# Nanobody design against a Paracoccus DUF192 domain-containing protein

Target sequence: MRGRIILGAWAVLAALVPPGARALDMACDPATAQIVTPEGKVINLAVEIADDFDERAHGLMGRKSLAPMSGMLFVYETPRPASFWMKNTLISLDMLFFDAAGVLRSVHPQARPLDLTPIAGAEPGDPHPERLLVLEIAGGEAARLGIGPGARLAHPAVPQDGAALPCR

Starting nanobody, numbered sequentially from its first residue: QVKLQQSGGGLVQPGGSLRLSCAASESISNIHQWGWYRQAPGNQRELVATISFNGGTNYADSVKGRFTISRDNAKNTVYLQMNNLEPGDTAVYYCNLNLLVNSRAGDSYWGQGTQVTVSS

Predicted starting complex, target first:
Amino acid sequence: MRGRIILGAWAVLAALVPPGARALDMACDPATAQIVTPEGKVINLAVEIADDFDERAHGLMGRKSLAPMSGMLFVYETPRPASFWMKNTLISLDMLFFDAAGVLRSVHPQARPLDLTPIAGAEPGDPHPERLLVLEIAGGEAARLGIGPGARLAHPAVPQDGAALPCR
Amino acid sequence: QVKLQQSGGGLVQPGGSLRLSCAASESISNIHQWGWYRQAPGNQRELVATISFNGGTNYADSVKGRFTISRDNAKNTVYLQMNNLEPGDTAVYYCNLNLLVNSRAGDSYWGQGTQVTVSS
Repeated sequence: MRGRIILGAWAVLAALVPPGARALDMACDPATAQIVTPEGKVINLAVEIADDFDERAHGLMGRKSLAPMSGMLFVYETPRPASFWMKNTLISLDMLFFDAAGVLRSVHPQARPLDLTPIAGAEPGDPHPERLLVLEIAGGEAARLGIGPGARLAHPAVPQDGAALPCR
Repeated sequence: QVKLQQSGGGLVQPGGSLRLSCAASESISNIHQWGWYRQAPGNQRELVATISFNGGTNYADSVKGRFTISRDNAKNTVYLQMNNLEPGDTAVYYCNLNLLVNSRAGDSYWGQGTQVTVSS
């Protein structure tokens, strides 16, 4: 009677989550930003880091090109209501605004070169307008790669204790 | 932490006028740009007017000649004077402040919104 209960059968069904799904083999490399879409697509981007005031202030100014699958990850010391513009920026960019858990909250696609119209990372009335990380990639790449709100970033700059997609 | 406090707005008949105000809670020495935006139900938010640190203004074509953006730096306040209002001006109006001076990256703040309704 009791020896016929296969307890492992329930655990086996629960354990059918794909091994290595959203695995972080590359995501804890500071030079790689791993993005996982809500549908489970994994995208690895080569990134430069801008994590102090002078680096963030300069960003991609003066660059004449940015390769596909490449970008710059802006990292703040504390979450803030981030804003960007295209001052002295010669190439079209997509801007991806992540919260402190590494969740993509908004995408501004195809920001125009030299456009001085400010780009806010949050909408009016957003109860949580703060962003910790902003990823800039070549204009049009977010759409081509299927990256939109709800995507999760794995990177060592995301605070790991509260990360939606931890890496080690 | 900068907070923006909006005032003004309300119900007005076509051809009427309103003045919106938006005051920042702190003294601000590095303002790049004040802006007014509006959003009607079911529509995307659109730019209405901006005023830069150096006083340059920009207007959406739909409001040019009827609306005037201005500011009072001593009061940390931006205004939108809206004249000859039309039913198509009915929307929630949001003020915006961007602090981007000499930088790719800065901060952006929004007011809570003010309803403007133009109706006979």

All structures and outcomes are computed rather than measured, and binding changes reflect how a structure prediction model rates each variant's interface.

## Variant 1

Glutamate in place of the binder's Ser108 is predicted to be strongly damaging. This CDR3 serine forms a backbone hydrogen bond with target Pro81 and rests against Ser83 and Ala120. The variant has no reliable binding pose, suggesting that a long, charged side chain fits poorly here.

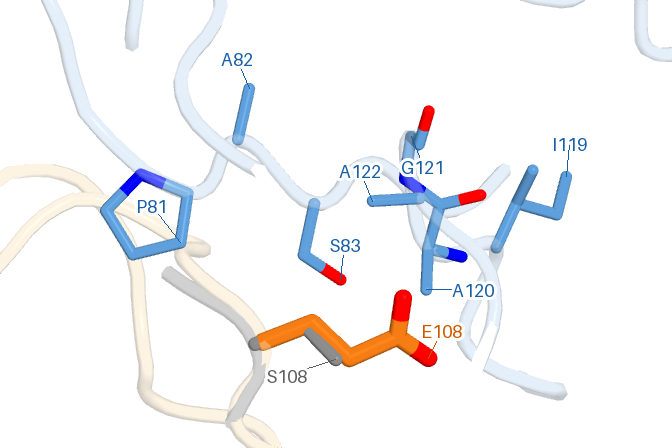
Glutamate (orange) in place of Ser108 (gray), overlaid near target Pro81, Ser83 and Ala120 (blue). The close-ups each come from a single predicted structure, whose polar contacts are dashed; the text goes by what most predictions agree on, which may be fewer bonds.

## Variant 2

Tyrosine in place of Arg104, with arginine in place of Tyr109, is predicted to be severely damaging. Arg104 forms a salt bridge with target Glu136 and hydrogen bonds with Thr89 and Trp85, while Tyr109 touches Pro81. Tyrosine cannot supply that charge, which may explain why no dependable pose emerges.

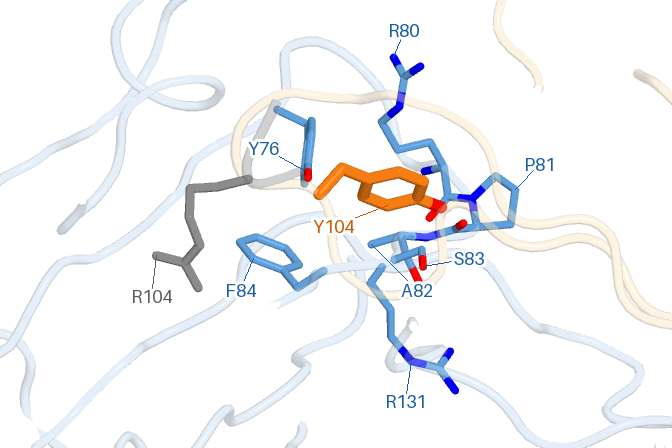
Tyrosine in place of Arg104, overlaid with target Tyr76, Arg80 and Phe84 shown.

## Variant 3

Tyrosine in place of Gly106 and serine in place of Asp107 are together predicted to be very damaging. Gly106 pairs with the backbone of target Ser83, and Asp107 bridges to Arg80. The pose becomes uncertain, perhaps because a ring crowds the paired backbones.

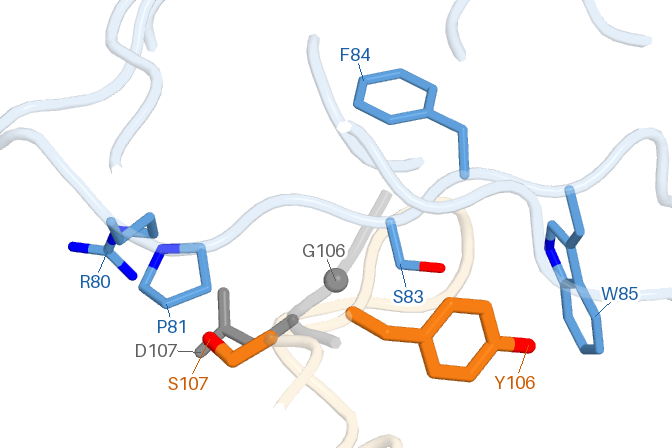
Tyrosine and serine in place of Gly106 and Asp107, with target Arg80 and Ser83.

## Variant 4

Combining aspartate in place of Asn98, tyrosine in place of Leu100, lysine in place of Arg104 and glycine in place of Ser108 is predicted to be strongly damaging. All four original residues touch the target, including Asn98, which hydrogen-bonds to its Ser83. Lysine keeps arginine's charge with fewer hydrogen-bond donors, but without a credible pose the cause stays unresolved.

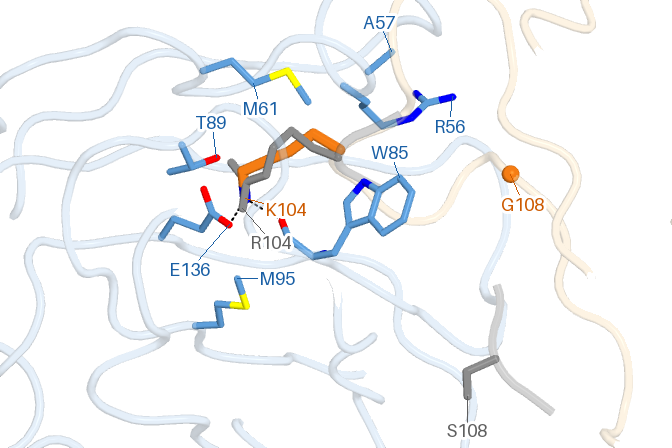
Lysine and glycine in place of Arg104 and Ser108, with target Trp85, Thr89 and Glu136.

## Variant 5

Histidine in place of Gln33, proline in place of Asn98, valine in place of Leu100 and aspartate in place of Ser108 make a set predicted to be highly damaging. The first three positions all lie against target Pro118. Disturbing that shared patch could explain the unsettled pose, as could the acid at 108.

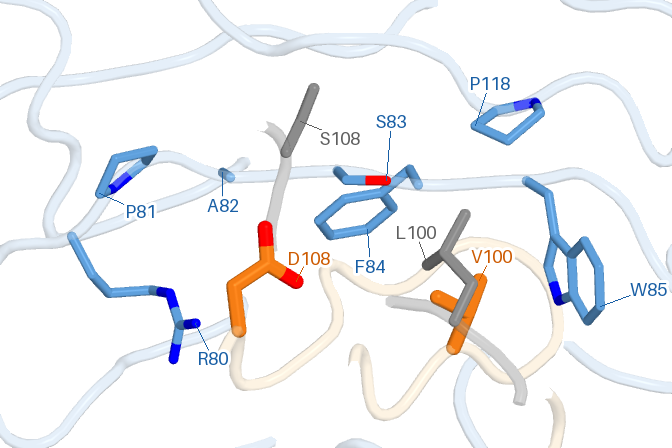
Valine and aspartate in place of Leu100 and Ser108, with target Pro81, Trp85 and Pro118.

## Variant 6

With leucine in place of both Asn98 and Arg104, and lysine in place of both Ala105 and Asp107, the predicted effect is severely damaging. No convincing pose remains. The leucines remove polar groups, and the lysines may be repelled by target Arg56 and Arg80, which the original residues contact.

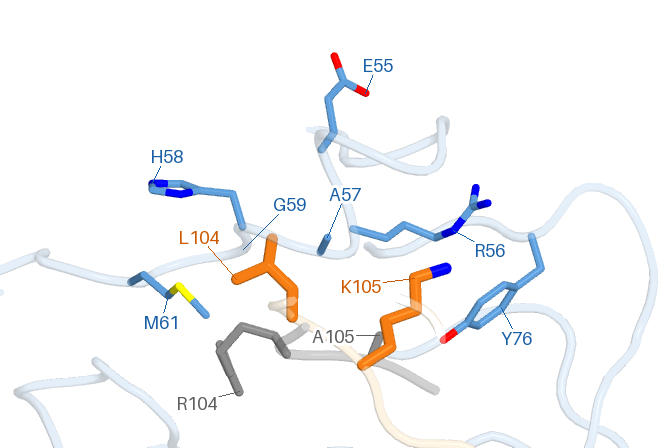
Leucine and lysine in place of Arg104 and Ala105, overlaid near target Arg56 and Ala57.

## Variant 7

Isoleucine in place of Leu100, tyrosine in place of Asn102, asparagine in place of Ser103 and glutamate in place of Gly106 are jointly predicted to be very damaging. Asn102 only grazes target Lys87, but Ser103 and Gly106 make backbone hydrogen bonds to Trp85 and Ser83. Larger side chains may upset this fit, though the pose is too uncertain to tell.

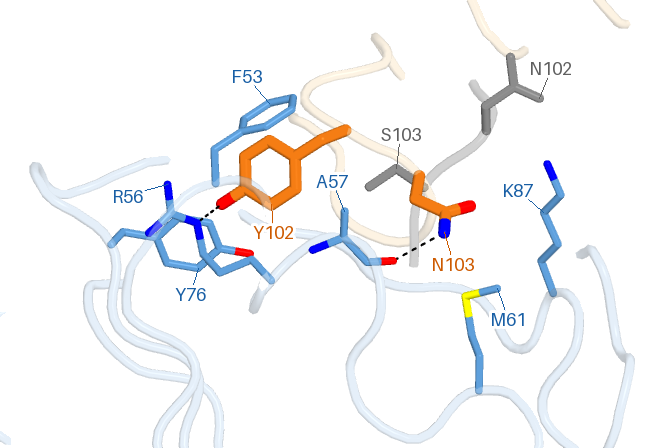
Tyrosine and asparagine in place of Asn102 and Ser103, with target Phe53, Ala57 and Lys87.

## Variant 8

Phenylalanine in place of Leu100, with glycine in place of Ser103, is predicted to be advantageous. The ring keeps leucine's contacts with target Ser83, Phe84, Trp85 and Pro118, and may fill this largely nonpolar patch better. Glycine gives up contact with Ala57 but retains the bond to Trp85. The binder's Val101 also gains contact with Phe53, and Arg104 with Phe84. Both mutations enter the baseline, the best design so far.

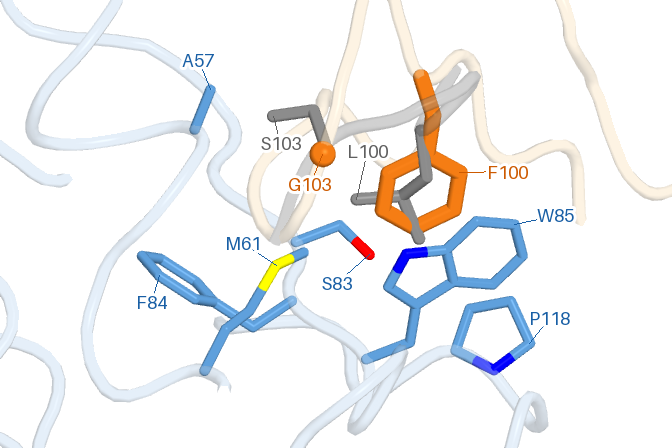
Phenylalanine and glycine in place of Leu100 and Ser103, with target Phe84, Trp85 and Pro118.

## Variant 9

Leucine in place of Ala105 is predicted to be strongly damaging. Alanine sits against target Phe84, yet the larger hydrophobe yields no trustworthy pose. Its branched shape or lack of polarity may suit the nearby Arg56 and Arg80 poorly.

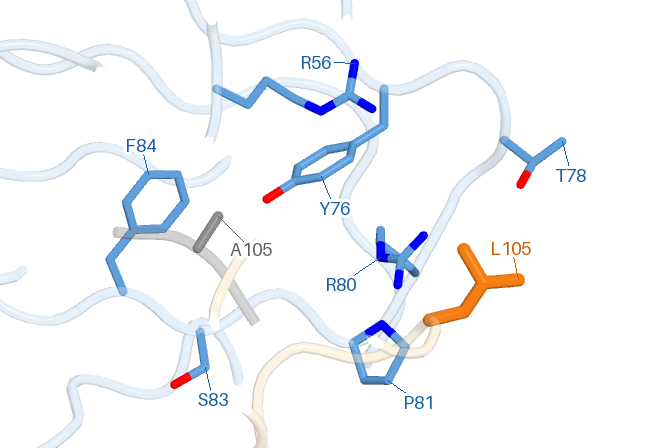
Leucine in place of Ala105, overlaid near target Arg56, Arg80 and Phe84.

## Variant 10

Serine in place of Asn98, histidine in place of Arg104, arginine in place of Asp107 and proline in place of Ser108 are predicted to be highly damaging together. The pose is again unreliable. Histidine probably cannot reach target Glu136, arginine brings like charge toward Arg80, and proline lacks a backbone NH for pairing with Pro81.

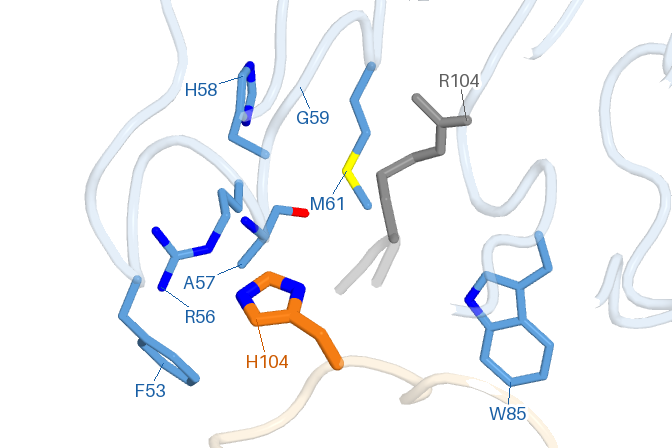
Histidine in place of Arg104, overlaid near target Ala57, Met61 and Trp85.

## Variant 11

Methionine in place of Asn102, with threonine in place of Arg104, is predicted to be severely damaging. Methionine loses asparagine's contact with target Phe53. Threonine preserves backbone pairing with Ala57 and Trp85 and adds a bond to His58, but loses Met61, Thr89 and Glu136. Backbone pairing alone appears insufficient.

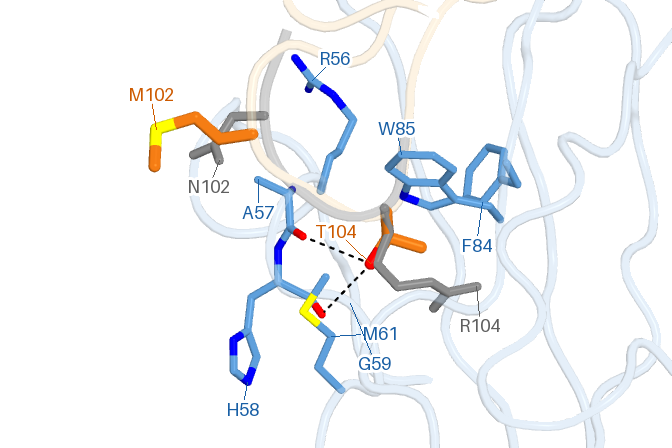
Methionine and threonine in place of Asn102 and Arg104, with target Ala57, His58 and Trp85.

## Variant 12

Threonine in place of Ser29, aspartate in place of Asn102, glutamate in place of Ala105 and leucine in place of Asp107 are collectively predicted to be advantageous. Glu105 forms salt bridges with target Arg56 and Arg80 and touches Tyr76. Leu107 trades aspartate's salt bridge for packing against Arg80 and adds a backbone bond to Ser83. Asp102 adds contact with Ala57, while position 29 still has no lasting contact.

An acid between two target arginines plausibly helps, although no mutation is tested alone. All four join the baseline.

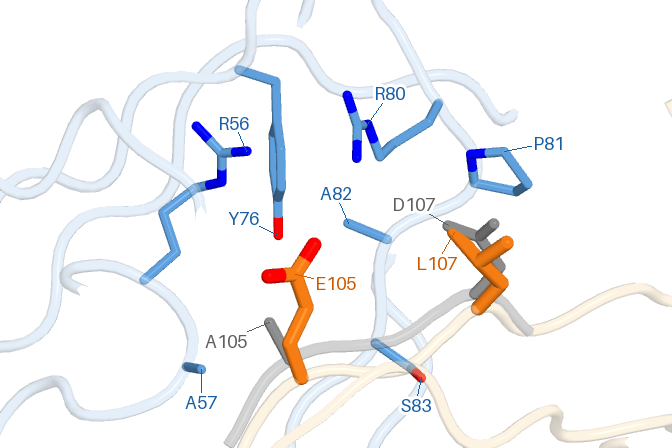
Glutamate and leucine in place of Ala105 and Asp107, with target Arg56, Tyr76 and Arg80.

## Variant 13

Valine in place of Gln33, in CDR1, is predicted to be advantageous. Glutamine touches target Pro118, whereas valine also meets Trp85, suggesting that a compact hydrophobe suits these rings. Meanwhile, the binder's Phe100 gains contact with Phe84, and Asp102 exchanges its Ala57 contact for a salt bridge with Lys87. Valine is carried forward.

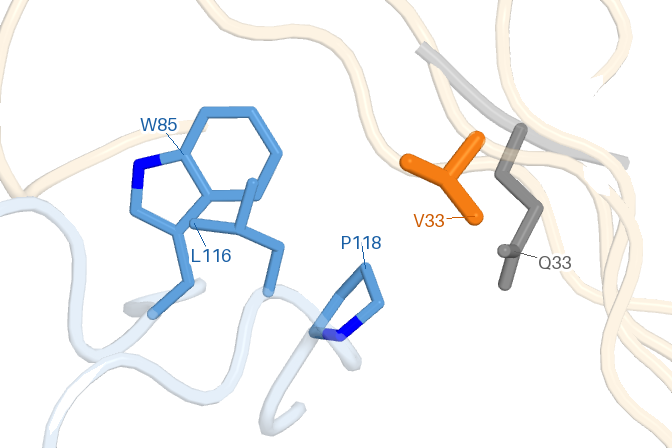
Valine in place of Gln33, with target Trp85 and Pro118.

## Variant 14

Leucine in place of Asn98 is predicted to be strongly damaging. It still touches target Pro118 but cannot hydrogen-bond to Ser83. The binder's Val33 and Phe100 both lose Pro118, and Phe100 also loses Phe84, so asparagine seems to help position its hydrophobic neighbors.

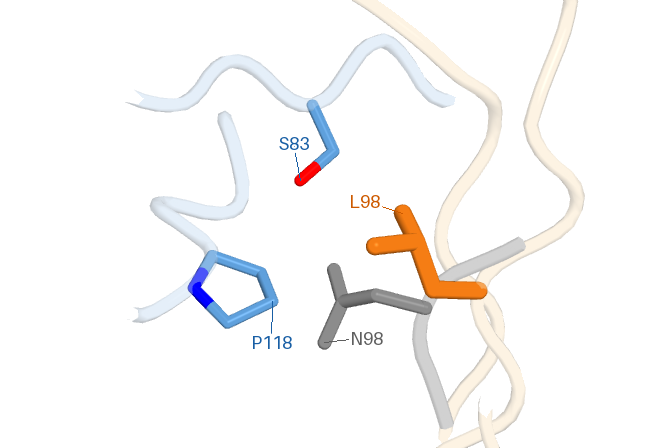
Leucine in place of Asn98, with target Ser83 and Pro118.

## Variant 15

Leucine in place of Arg104, paired with valine in place of Tyr109, is predicted to be damaging. Leucine keeps the backbone pairing and packs against target His58, Gly59, Met61, Trp85 and Lys87, but forfeits the bonds to Thr89 and Glu136. Valine loses Pro81, and the binder's Asp102 loses its salt bridge. The new packing apparently cannot offset these losses.

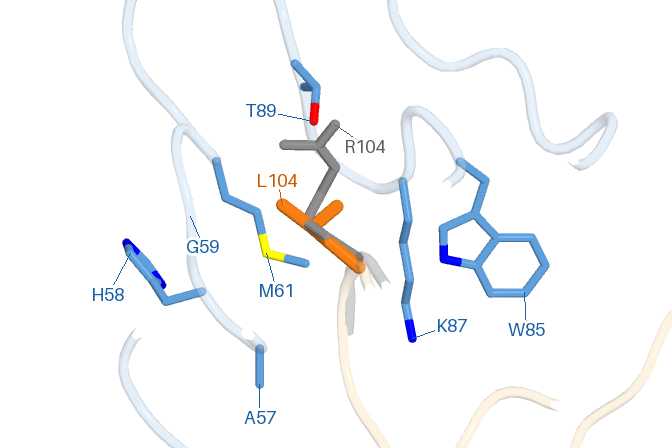
Leucine in place of Arg104, with target His58, Met61 and Trp85.

## Variant 16

For proline in place of Glu105 and aspartate in place of Gly106, the predicted effect is damaging. Aspartate bridges to target Arg80 and keeps the pairing with Ser83, but proline abandons Arg56 and Tyr76. The binder's Asp102 and Gly103 also lose their bonds to Lys87 and Trp85, suggesting a shifted loop.

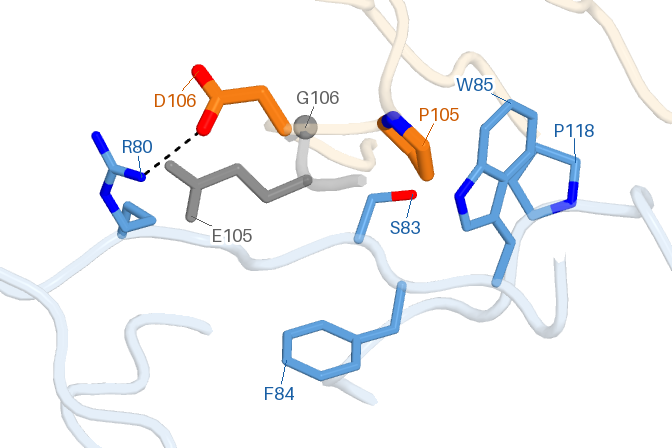
Proline and aspartate in place of Glu105 and Gly106, overlaid near target Arg80, Ser83 and Phe84.

## Variant 17

Phenylalanine in place of Arg104, with lysine in place of Ser108, is predicted to be very damaging. No dependable pose survives. Phenylalanine cannot reproduce arginine's bonds to target Thr89 and Glu136, and lysine may be too long beside Ala120.

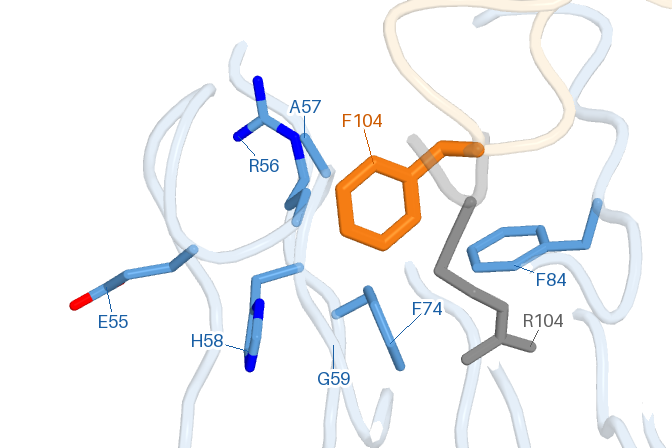
Phenylalanine in place of Arg104, overlaid near target Arg56, Ala57 and Phe84.

## Variant 18

Tyrosine in place of both Phe100 and Arg104, arginine in place of Glu105 and phenylalanine in place of Tyr109 are predicted to be severely damaging in combination. Tyr100 retains only target Trp85, Tyr104 only Ala57, and Phe109 keeps Pro81. Arg105 takes over the salt bridge to Glu136 but loses Arg56 and Tyr76. Relocating the charge seems a poor substitute for the original network.

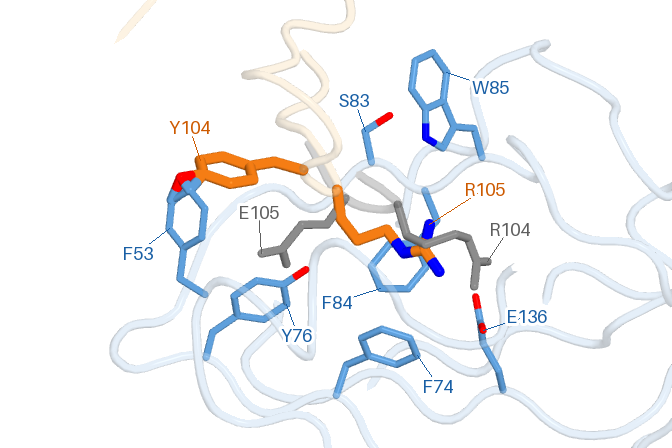
Tyrosine and arginine in place of Arg104 and Glu105, overlaid near target Tyr76, Phe84 and Glu136.

## The final design and the target's preferences

Variant 13 is the best overall, with a confidently modelled interface and predicted binding far better than the starting design's.

Final sequence: QVKLQQSGGGLVQPGGSLRLSCAASESITNIHVWGWYRQAPGNQRELVATISFNGGTNYADSVKGRFTISRDNAKNTVYLQMNNLEPGDTAVYYCNLNLFVDGREGLSYWGQGTQVTVSS

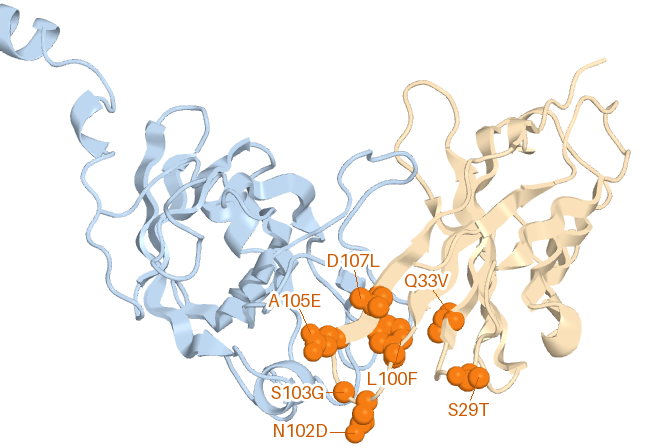
The final complex, with the target pale blue, the binder pale orange and mutated side chains as orange spheres.

The predictions favor a CDR3 that pairs with the target backbone through binder positions 104, 106 and 108. Around this, they favor Arg104 reaching target Glu136 and Thr89, Asn98 bonding to Ser83, and the hydrophobic Val33 and Phe100 covering Trp85 and Pro118. Acids at binder positions 102 and 105 complement target Lys87 and Arg56, while Leu107 and Tyr109 lie against Pro81. The framework's Arg45, Tyr94 and Trp110, never varied, hold the target stretch from Ala120 to Pro124.

The predictions disfavor leucine at 98 or 105 and glutamate at 108, each damaging alone. Evidence from combined mutations also argues against replacing Arg104, enlarging Gly106, or placing positive charge at 105 or 107, near the target's arginines.